# Refining a nanobody against cysteine dioxygenase

The starting design is a 125-residue nanobody (VHH) directed at a cysteine dioxygenase from Actinomycetes, possibly a single domain of the enzyme.

Target sequence: MSPRRRRHALPLAQLVEQATCVAEQVRAELHSVHADPDERWHVRLHHDADVDVWLISWTEEQGTQLHGHGGSSGAFTVVAGELDELVWDPAARELEESTRTRGDVVAFGPGYVHDVRNTREATAVSVHVYSPPLERMDFFDVERGSDGADQLVRLAHVWSDDPEIAAPESVRGPAAGRVAS

Starting nanobody: QVQLVESGGGLVQAGGSLRLSCAASGRTKGIYAMGWFRQAPGKEREFVAAIYWFTDYTYYADSVKGRFTISRDNAKNTVYLQMNSLKPEDTAVYYCAALKGRSYYSTTEEDYDYWGQGTQVTVSS

The two are predicted to dock like this:
């Protein structure tokens, strides 16, 4: 068994600061933003040993599946528009819904499981920061348990550096581990 | 709006096989799972099988595990249910359903957004 090298993980406060700073740069038009109604548009703005930074646009009905971030911590912030987020609460054993609006910042640790979607006609834009850099995703379902509480069910692992992998028909990639489109 | 059309139903003897198809058309973006449900005469509709669109992960009701296989063809927006070792208890109208906008509760009928008209499967003893 080969030894595994762990990358340096930045503190959540630094991830929040980076997401906020990049969001300000996007609002100042220092980064080009595009949108594609057929495939969730995204670009990696920065990547090093400790962190990567992604800029994502979401047209109407674009979203993710319920997923985890492969052990990375992160932060994301909404630059424009609105996003609905569902978050798995393991203590309450339920999904919690939030609407994320311009300027909201969400910071999270390695076990965070969520689903993000734009249910509005207006395109949303968000900045996502991961530390260590995002290298894999886990996907989940929820089942109603016989004991009356919901259960989080892991479906698959996907090795990808495409953050927040989106709707199946527009974000079908090849095998895990390749750069997504 | 998504339209679902089932096909492949019919009459078959116990121990036989059938393959059901469900073609999805219309605004199919955002479909995260498709499933099969069935309703026997005088009974409530029940879950049979589901497949996640992105990962191809599958679920089965206990009563059909090992006998039924759900699969899909993304190029055709089509889901299949291969039914083997059929029993008279499998007699029902089989419905295809699509889960759009959410990727959870794939076994819960109330959470599915779109439904087909159903196809009859009759298994004679």
């Amino acid at each position: 068994m080969s030894p595994r090298r762990r990358r340096h993980a930045l503190p959540l406060a630094q991830l929040v600061e980076q997401a906020t700073c990049v969001a300000e740069q996007v609002r100042a038009e220092l980064h080009s933003v595009h949108a594609d109604p057929d495939e969730r548009w995204h670009v990696r703005l920065h990547h090093d040993a400790d962190v990567d930074v992604w800029l994502i646009s979401w047209t109407e009905e674009q979203g993710t599946q319920l997923h985890g971030h492969g052990g990375s911590s992160g932060a994301f912030t909404v630059v424009a528009g609105e996003l609905d987020e569902l978050v798995w609460d393991p203590a309450a054993r339920e999904l919690e819904e939030s609407t994320r609006t311009r300027g909201d910042v969400v910071a999270f640790g390695p076990g965070y499981v969520h689903d993000v979607r734009n249910t509005r006609e207006a395109t949303a834009v968000s900045v996502h920061v991961y530390s260590p850099p995002l290298e894999r995703m886990d996907f989940f379902d929820v089942e109603r348990g016989s004991d009356g509480a919901d259960q989080l069910v892991r479906l698959a692992h996907v090795w990808s550096d495409d953050p927040e992998i989106a709707a199946p028909e527009s974000v079908r990639g090849p095998a895990a581990g390749r750069v997504a489109s | 709006q998504v339209q679902l059309v089932e096909s492949g139903g019919g009459l078959v003897q116990a121990g036989g096989s059938l393959r059901l198809s469900c073609a999805a058309s219309g605004r199919t973006k955002g479909i995260y799972a498709m499933g099969w449900f069935r309703q026997a005469p005088g009974k409530e509709r029940e879950f049979v099988a589901a497949i996640y669109w992105f990962t191809d992960y599958t679920y089965y009701a206990d009563s059909v595990k090992g006998r039924f296989t759900i699969s899909r063809d993304n190029a055709k927006n089509t889901v299949y249910l291969q039914m083997n070792s059929l029993k008279p208890e499998d007699t029902a109208v089989y419905y295809c359903a699509a889960l759009k906008g959410r990727s959870y509760y794939s076994t819960t009928e109330e959470d599915y957004d779109y439904w087909g008209q159903g196809t009859q499967v009759t298994v004679s003893s």

The model cannot place this nanobody reliably on the target, so it begins without a defined interface. All structures and binding outcomes here are computational estimates, and none has been measured.

Each candidate adds substitutions to the reference, the best design so far. Residues are numbered sequentially along each chain, not by an antibody scheme.

## 1. Tyr32Phe + Tyr104Gly

For the Tyr32Phe + Tyr104Gly variant, the interface is predicted to bind worse. The binder loses a hydroxyl in CDR1 and an entire side chain in CDR3. Neither design has a dependable placement, so contacts cannot explain the difference. The starting design remains the reference.

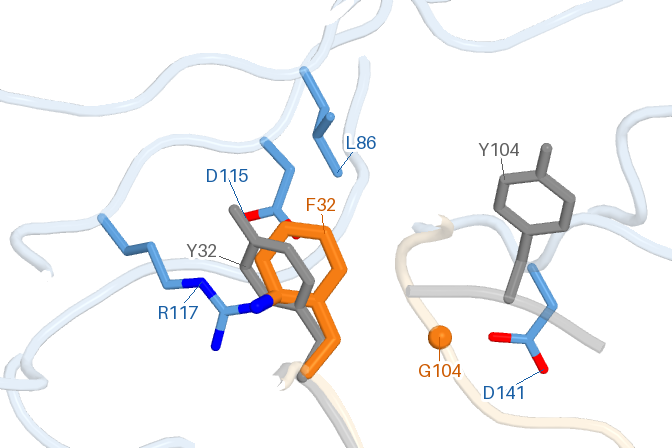
Tyr32Phe + Tyr104Gly near target Leu86, Asp115, Arg117 and Asp141, with the old binder laid onto the new pose, old side chains gray, new ones orange and target residues blue. Dashes in these pictures mark polar contacts in a single prediction; a bond that most other predictions lack is treated as absent in the text.

## 2. Phe54Leu + Tyr105Arg

Owing to Phe54Leu + Tyr105Arg, the modelled complex strengthens, and a defined pose emerges. Leu54 in CDR2 rests against target Thr64 and Gln65. Arg105 in CDR3 lies along target Val142 and forms a salt bridge with Asp150, despite the like charge of nearby Arg144. Either substitution could be responsible, and both enter the reference.

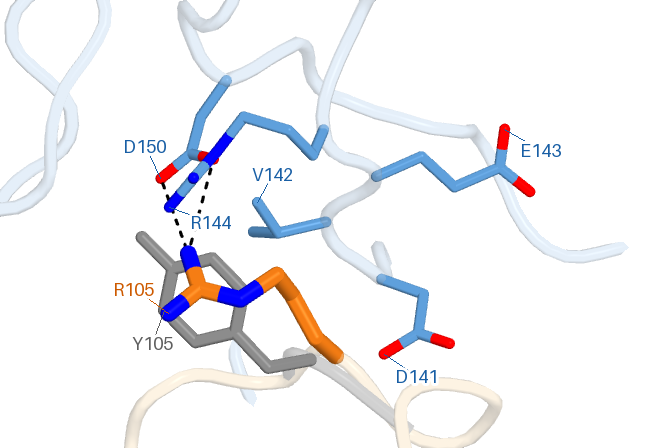
Tyr105Arg beside target Asp141, Val142, Arg144 and Asp150.

## 3. Tyr52Leu + Arg102Leu

The binder with Tyr52Leu + Arg102Leu is expected to underperform the reference. In CDR2, Tyr52 touches target Gln65 and Leu155 and hydrogen-bonds to Asp141, whereas leucine keeps only Leu155. In CDR3, Leu102 still meets target Leu86 and Arg117, but gives up arginine's salt bridges to Glu97 and Asp115 and its hydrogen bond to the Asp84 backbone.

The pose shifts, and new contacts elsewhere apparently fail to compensate. The pair is dropped.

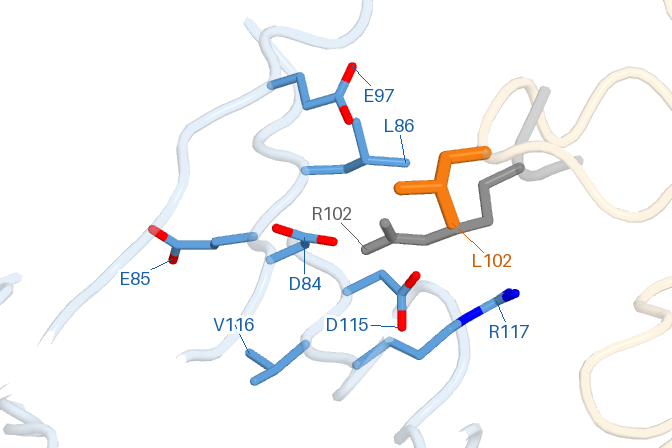
Arg102Leu among target Asp84, Leu86, Glu97, Asp115 and Arg117.

## 4. Thr55Asn + Tyr104Glu

For the Thr55Asn + Tyr104Glu variant, predicted binding is far worse, with no reliable placement. In the reference, Thr55 in CDR2 hydrogen-bonds to target Gln65 and touches His157. Tyr104 nestles among target Gln65, Leu66, Asp115 and Val142, hydrogen-bonding to Asp115 and nearby backbone. A glutamate there may be repelled by Asp115, though the change at 55 could also contribute. Neither is kept.

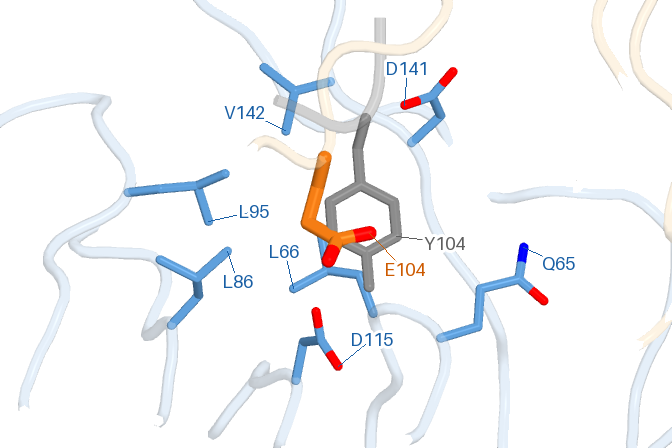
Tyr104Glu near target Gln65, Leu66, Asp115 and Val142.

## 5. Ile31Tyr + Tyr32Arg

Owing to Ile31Tyr + Tyr32Arg in CDR1, the complex is predicted to weaken. Position 31 only grazes target Arg117 with either side chain. Tyr32 leans on that arginine, while Arg32 gains a salt bridge to target Asp115 but brings its positive charge close to Arg117. Repulsion may offset the new pairing, and binder Tyr52 also loses touch with target Leu155. The reference stands.

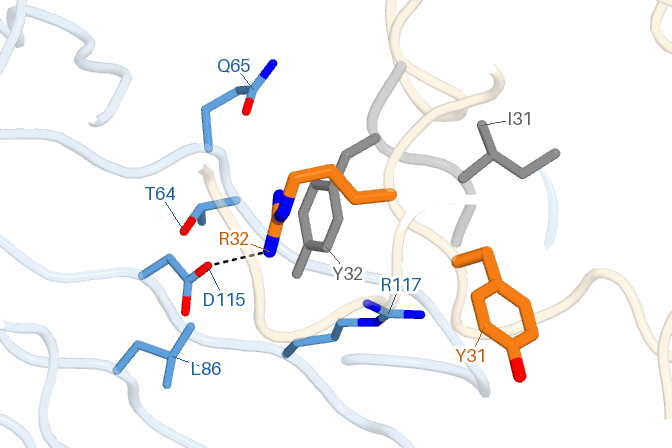
Ile31Tyr + Tyr32Arg beside target Gln65, Asp115 and Arg117.

## 6. Gly30Thr + Tyr104Arg

The binder with Gly30Thr + Tyr104Arg roughly matches the reference in predicted binding. As the pose shifts, position 30 in CDR1 trades its backbone hydrogen bond to target Arg117 for one to Glu61. Arg104 retains tyrosine's contacts with target Leu66 and Val142 and forms a salt bridge with Asp115, close to the like-charged Arg117.

Meanwhile, binder Arg102 loses its own bridge to Asp115. Gains and losses seem to cancel, and the pair is not adopted.

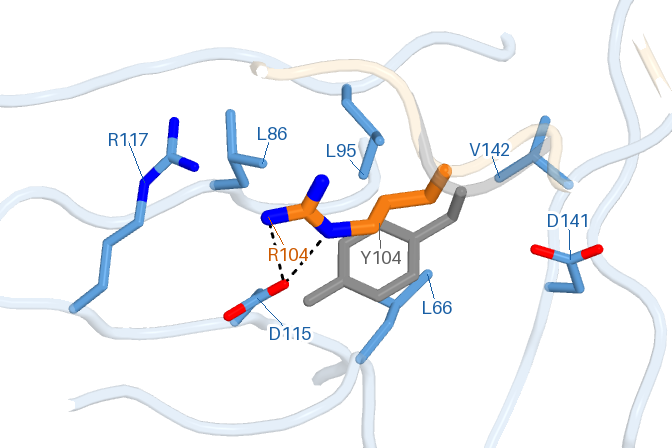
Tyr104Arg among target Leu66, Leu86, Leu95, Asp115, Arg117 and Val142.

## 7. Gly30Tyr + Tyr104Phe

For the Gly30Tyr + Tyr104Phe variant, computed binding is far worse and the pose becomes uncertain. Phenylalanine lacks the hydroxyl that lets Tyr104 donate a side-chain hydrogen bond near target Asp115. A bulky ring at 30 might also disturb CDR1 where its backbone meets target Arg117. These effects cannot be separated, and both substitutions are discarded.

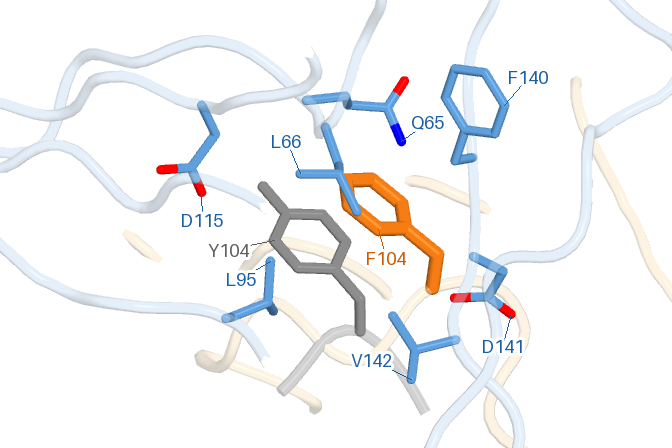
Tyr104Phe near target Gln65, Leu66, Asp115 and Val142, with the variant laid onto the earlier design's pose.

## 8. Lys29Arg

With Lys29Arg, the complex is expected to hold about as well as before. Lys29 in CDR1 contacts target Glu61 and hydrogen-bonds to the Pro37 backbone, while arginine merely brushes Glu60 and Glu61. Those lysine contacts seem to matter little, at least when the positive charge is preserved. Lysine stays.

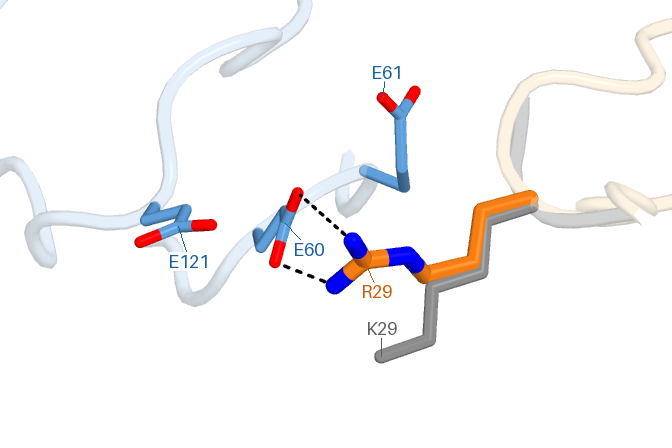
Lys29Arg near target Glu60, Glu61 and Glu121, with the old binder laid onto the new pose.

## 9. Thr55Val + Arg105Ala

The binder with Thr55Val + Arg105Ala is predicted to fall far below the reference, and can no longer be placed with confidence. Valine resembles threonine in shape but has no hydroxyl to offer target Gln65. Alanine cannot replace arginine's salt bridge to target Asp150. Either loss could account for the drop, so the reference keeps both residues without revealing which matters more.

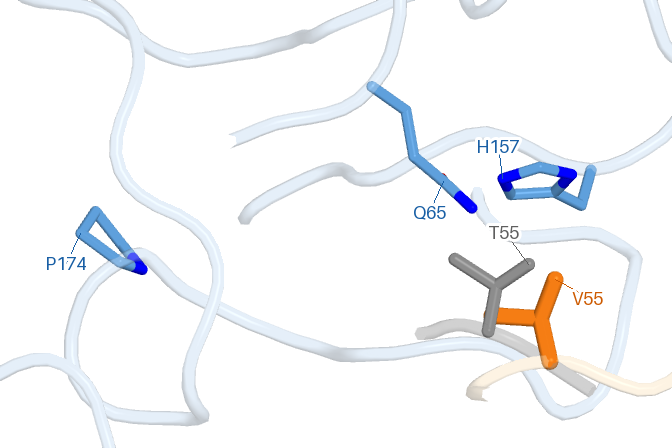
Thr55Val beside target Gln65, His157 and Pro174.

## 10. Arg102Leu

For the Arg102Leu variant, the interface is modelled to bind worse, and its pose is unresolved. This isolates one substitution from candidate 3 and shows that it is unfavorable alone. Leucine cannot pair with target Glu97 or Asp115, which suggests that this acidic patch rewards a positive charge even with Arg117 nearby. Arginine is retained.

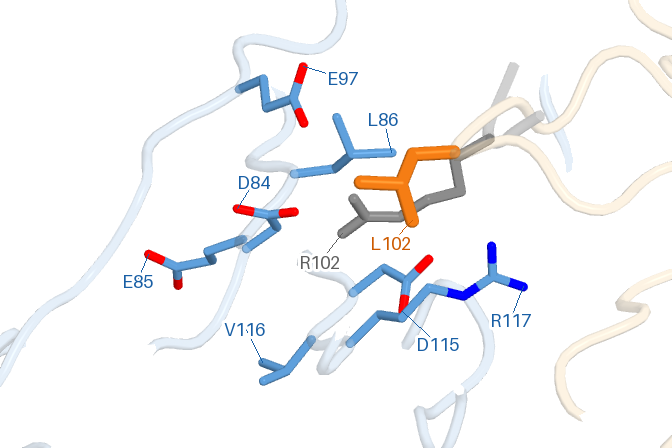
Arg102Leu facing target Asp84, Leu86, Glu97, Asp115 and Arg117.

## 11. Tyr59Leu + Gly101Trp

Owing to Tyr59Leu + Gly101Trp, the predicted complex strengthens greatly. Gly101 in CDR3 has no lasting target contact. Tryptophan spreads across target Asp84, Glu85, Leu86, Asp115, Val116, Arg117 and Thr119, and hydrogen-bonds to Asp115. In CDR2, Leu59 gives up tyrosine's hydrogen bond to target Asp141 and only skims Asp141 and Leu155.

The pose shifts: binder Tyr32 moves from target Arg117 to Gln65 and the Leu66 backbone, and binder Arg102 gains a salt bridge with Asp84. Filling unused surface with a large ring is a plausible explanation, although neither substitution is tested alone. The pair becomes part of the reference.

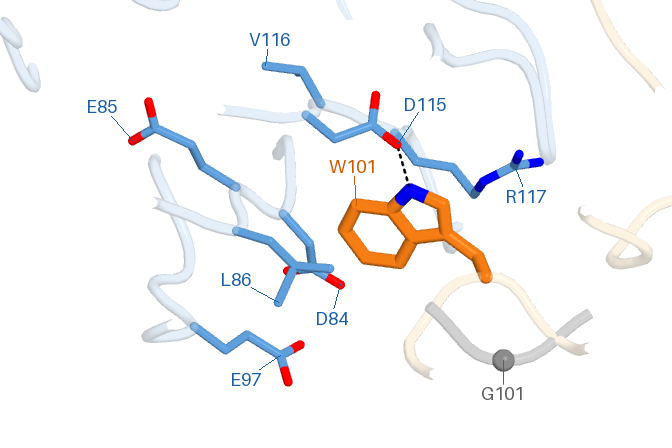
Gly101Trp against target Asp84, Glu85, Leu86, Asp115, Val116 and Arg117.

## 12. Tyr57His + Leu59Phe

The binder with Tyr57His + Leu59Phe is expected to underperform the reference by a wide margin. Tyr57 in CDR2 covers target Leu155, Ala156, His157, Val171 and Ala175, and hydrogen-bonds to the Ala156 backbone. The smaller histidine keeps Leu155 and His157 and bonds to Gln65 instead.

Phe59 sits more fully against target Asp141 and Leu155, but the pose shifts and binder Tyr32, Leu54 and Trp101 all lose contacts. Reduced coverage at 57 or crowding at 59 could be the cause. Neither is carried forward.

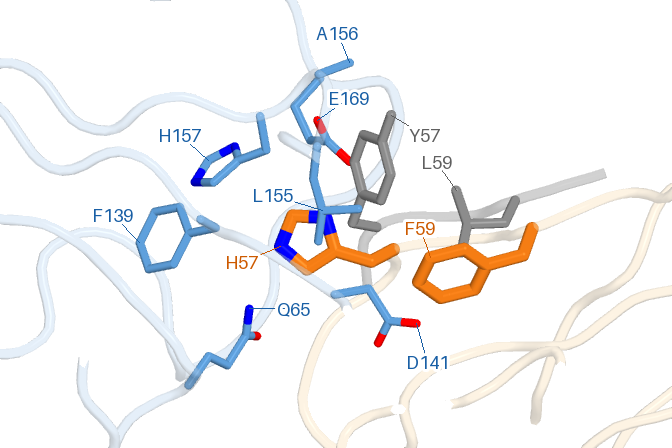
Tyr57His + Leu59Phe near target Gln65, Asp141, Leu155, Ala156 and His157.

## 13. Tyr52Phe

For the Tyr52Phe variant, the interface is predicted to bind better. The ring keeps its contacts with target Gln65 and Leu155, and now rests against Asp141 instead of hydrogen-bonding to it. Binder Thr55 also settles against target Gln65 and Phe139.

The ring therefore seems more useful than its hydroxyl, consistent with candidate 3, where leucine fails to reach Gln65. Phe52 joins the reference.

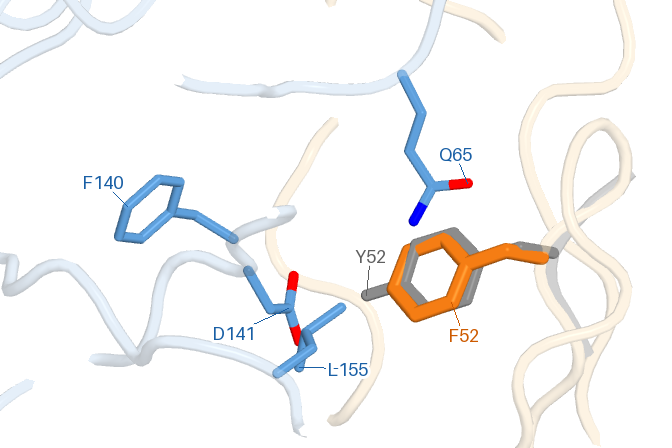
Tyr52Phe among target Gln65, Phe140, Asp141 and Leu155.

## 14. Asp56Pro

Owing to Asp56Pro, the modelled complex weakens. Neither residue at this CDR2 position makes a persistent target contact, so the effect is probably indirect, with proline restricting the loop's backbone. The pose shifts, binder Leu54 leaves target Thr64 and Gln65, and binder Tyr32 exchanges its hydrogen bond to the Leu66 backbone for others. Aspartate stays.

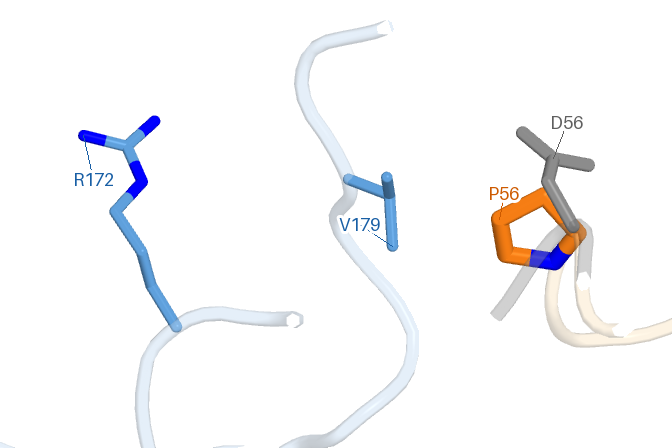
Asp56Pro with target Arg172 and Val179.

## 15. Trp101Thr + Ser106Arg

The binder with Trp101Thr + Ser106Arg falls far short of the reference in predicted binding, with no trustworthy pose. Threonine is too small to cover tryptophan's patch around target Leu86 and Asp115. Ser106 in CDR3 hydrogen-bonds to target Asp141 through both backbone and side chain, an arrangement that a long arginine may disrupt despite its complementary charge. Either change could dominate, and both are rejected.

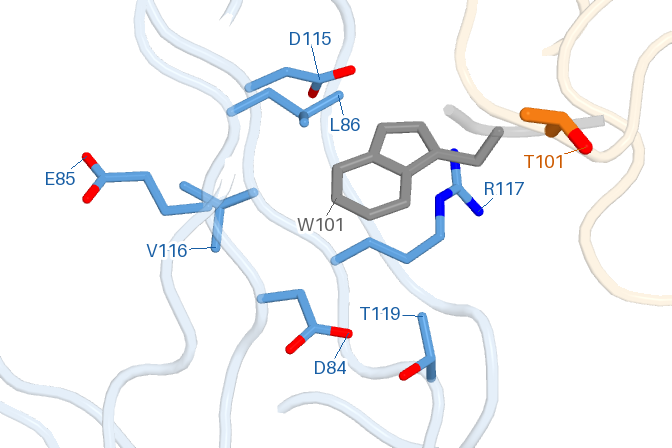
Trp101Thr near target Asp84, Leu86, Asp115 and Arg117, with the variant laid onto the earlier design's pose.

## The resulting design and what the target wants

The best design is candidate 13, carrying Tyr52Phe + Phe54Leu + Tyr59Leu + Gly101Trp + Tyr105Arg. It is predicted to bind far better than the start, through a confidently modelled interface.

Final nanobody: QVQLVESGGGLVQAGGSLRLSCAASGRTKGIYAMGWFRQAPGKEREFVAAIFWLTDYTLYADSVKGRFTISRDNAKNTVYLQMNSLKPEDTAVYYCAALKWRSYRSTTEEDYDYWGQGTQVTVSS

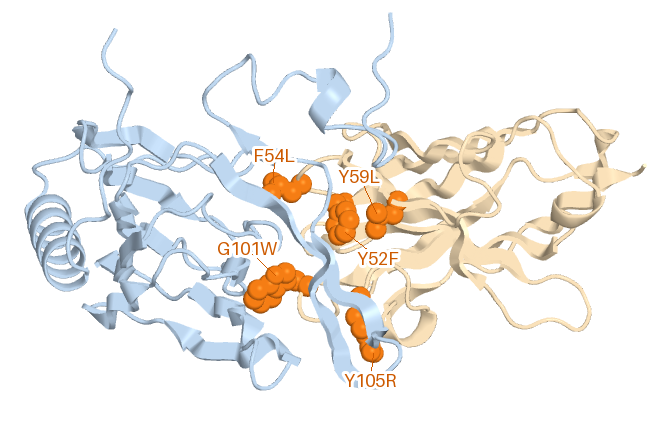
The whole final complex, with the target pale blue, the binder pale orange and side chains that differ from the start as orange spheres.

In the binder's CDR3, the predictions favor a large ring at 101, where tryptophan covers the target surface around Leu86 and bonds to Asp115. They favor arginine at 102, paired with target Asp84 and Glu97, and at 105, paired with Asp150. Tyr104 contacts target Leu95 and Val142, and the small, polar Ser106 bonds to Asp141.

In CDR2, they favor phenylalanine at 52 against target Gln65, Asp141 and Leu155, leucine at 54 beside Thr64 and Gln65, threonine's hydroxyl at 55 for Gln65, and tyrosine at 57 along Leu155 to His157. In CDR1, Tyr32 bonds to the target's Leu66 backbone. Most of these preferences rest on paired substitutions, so the evidence is clearest for Phe52 and Arg102.

The predictions argue against leucine at binder position 102 and proline at 56. More tentatively, they disfavor shrinking 57, 101 or 105, replacing Thr55, putting glutamate or phenylalanine at 104, and introducing arginine at 32 or 106.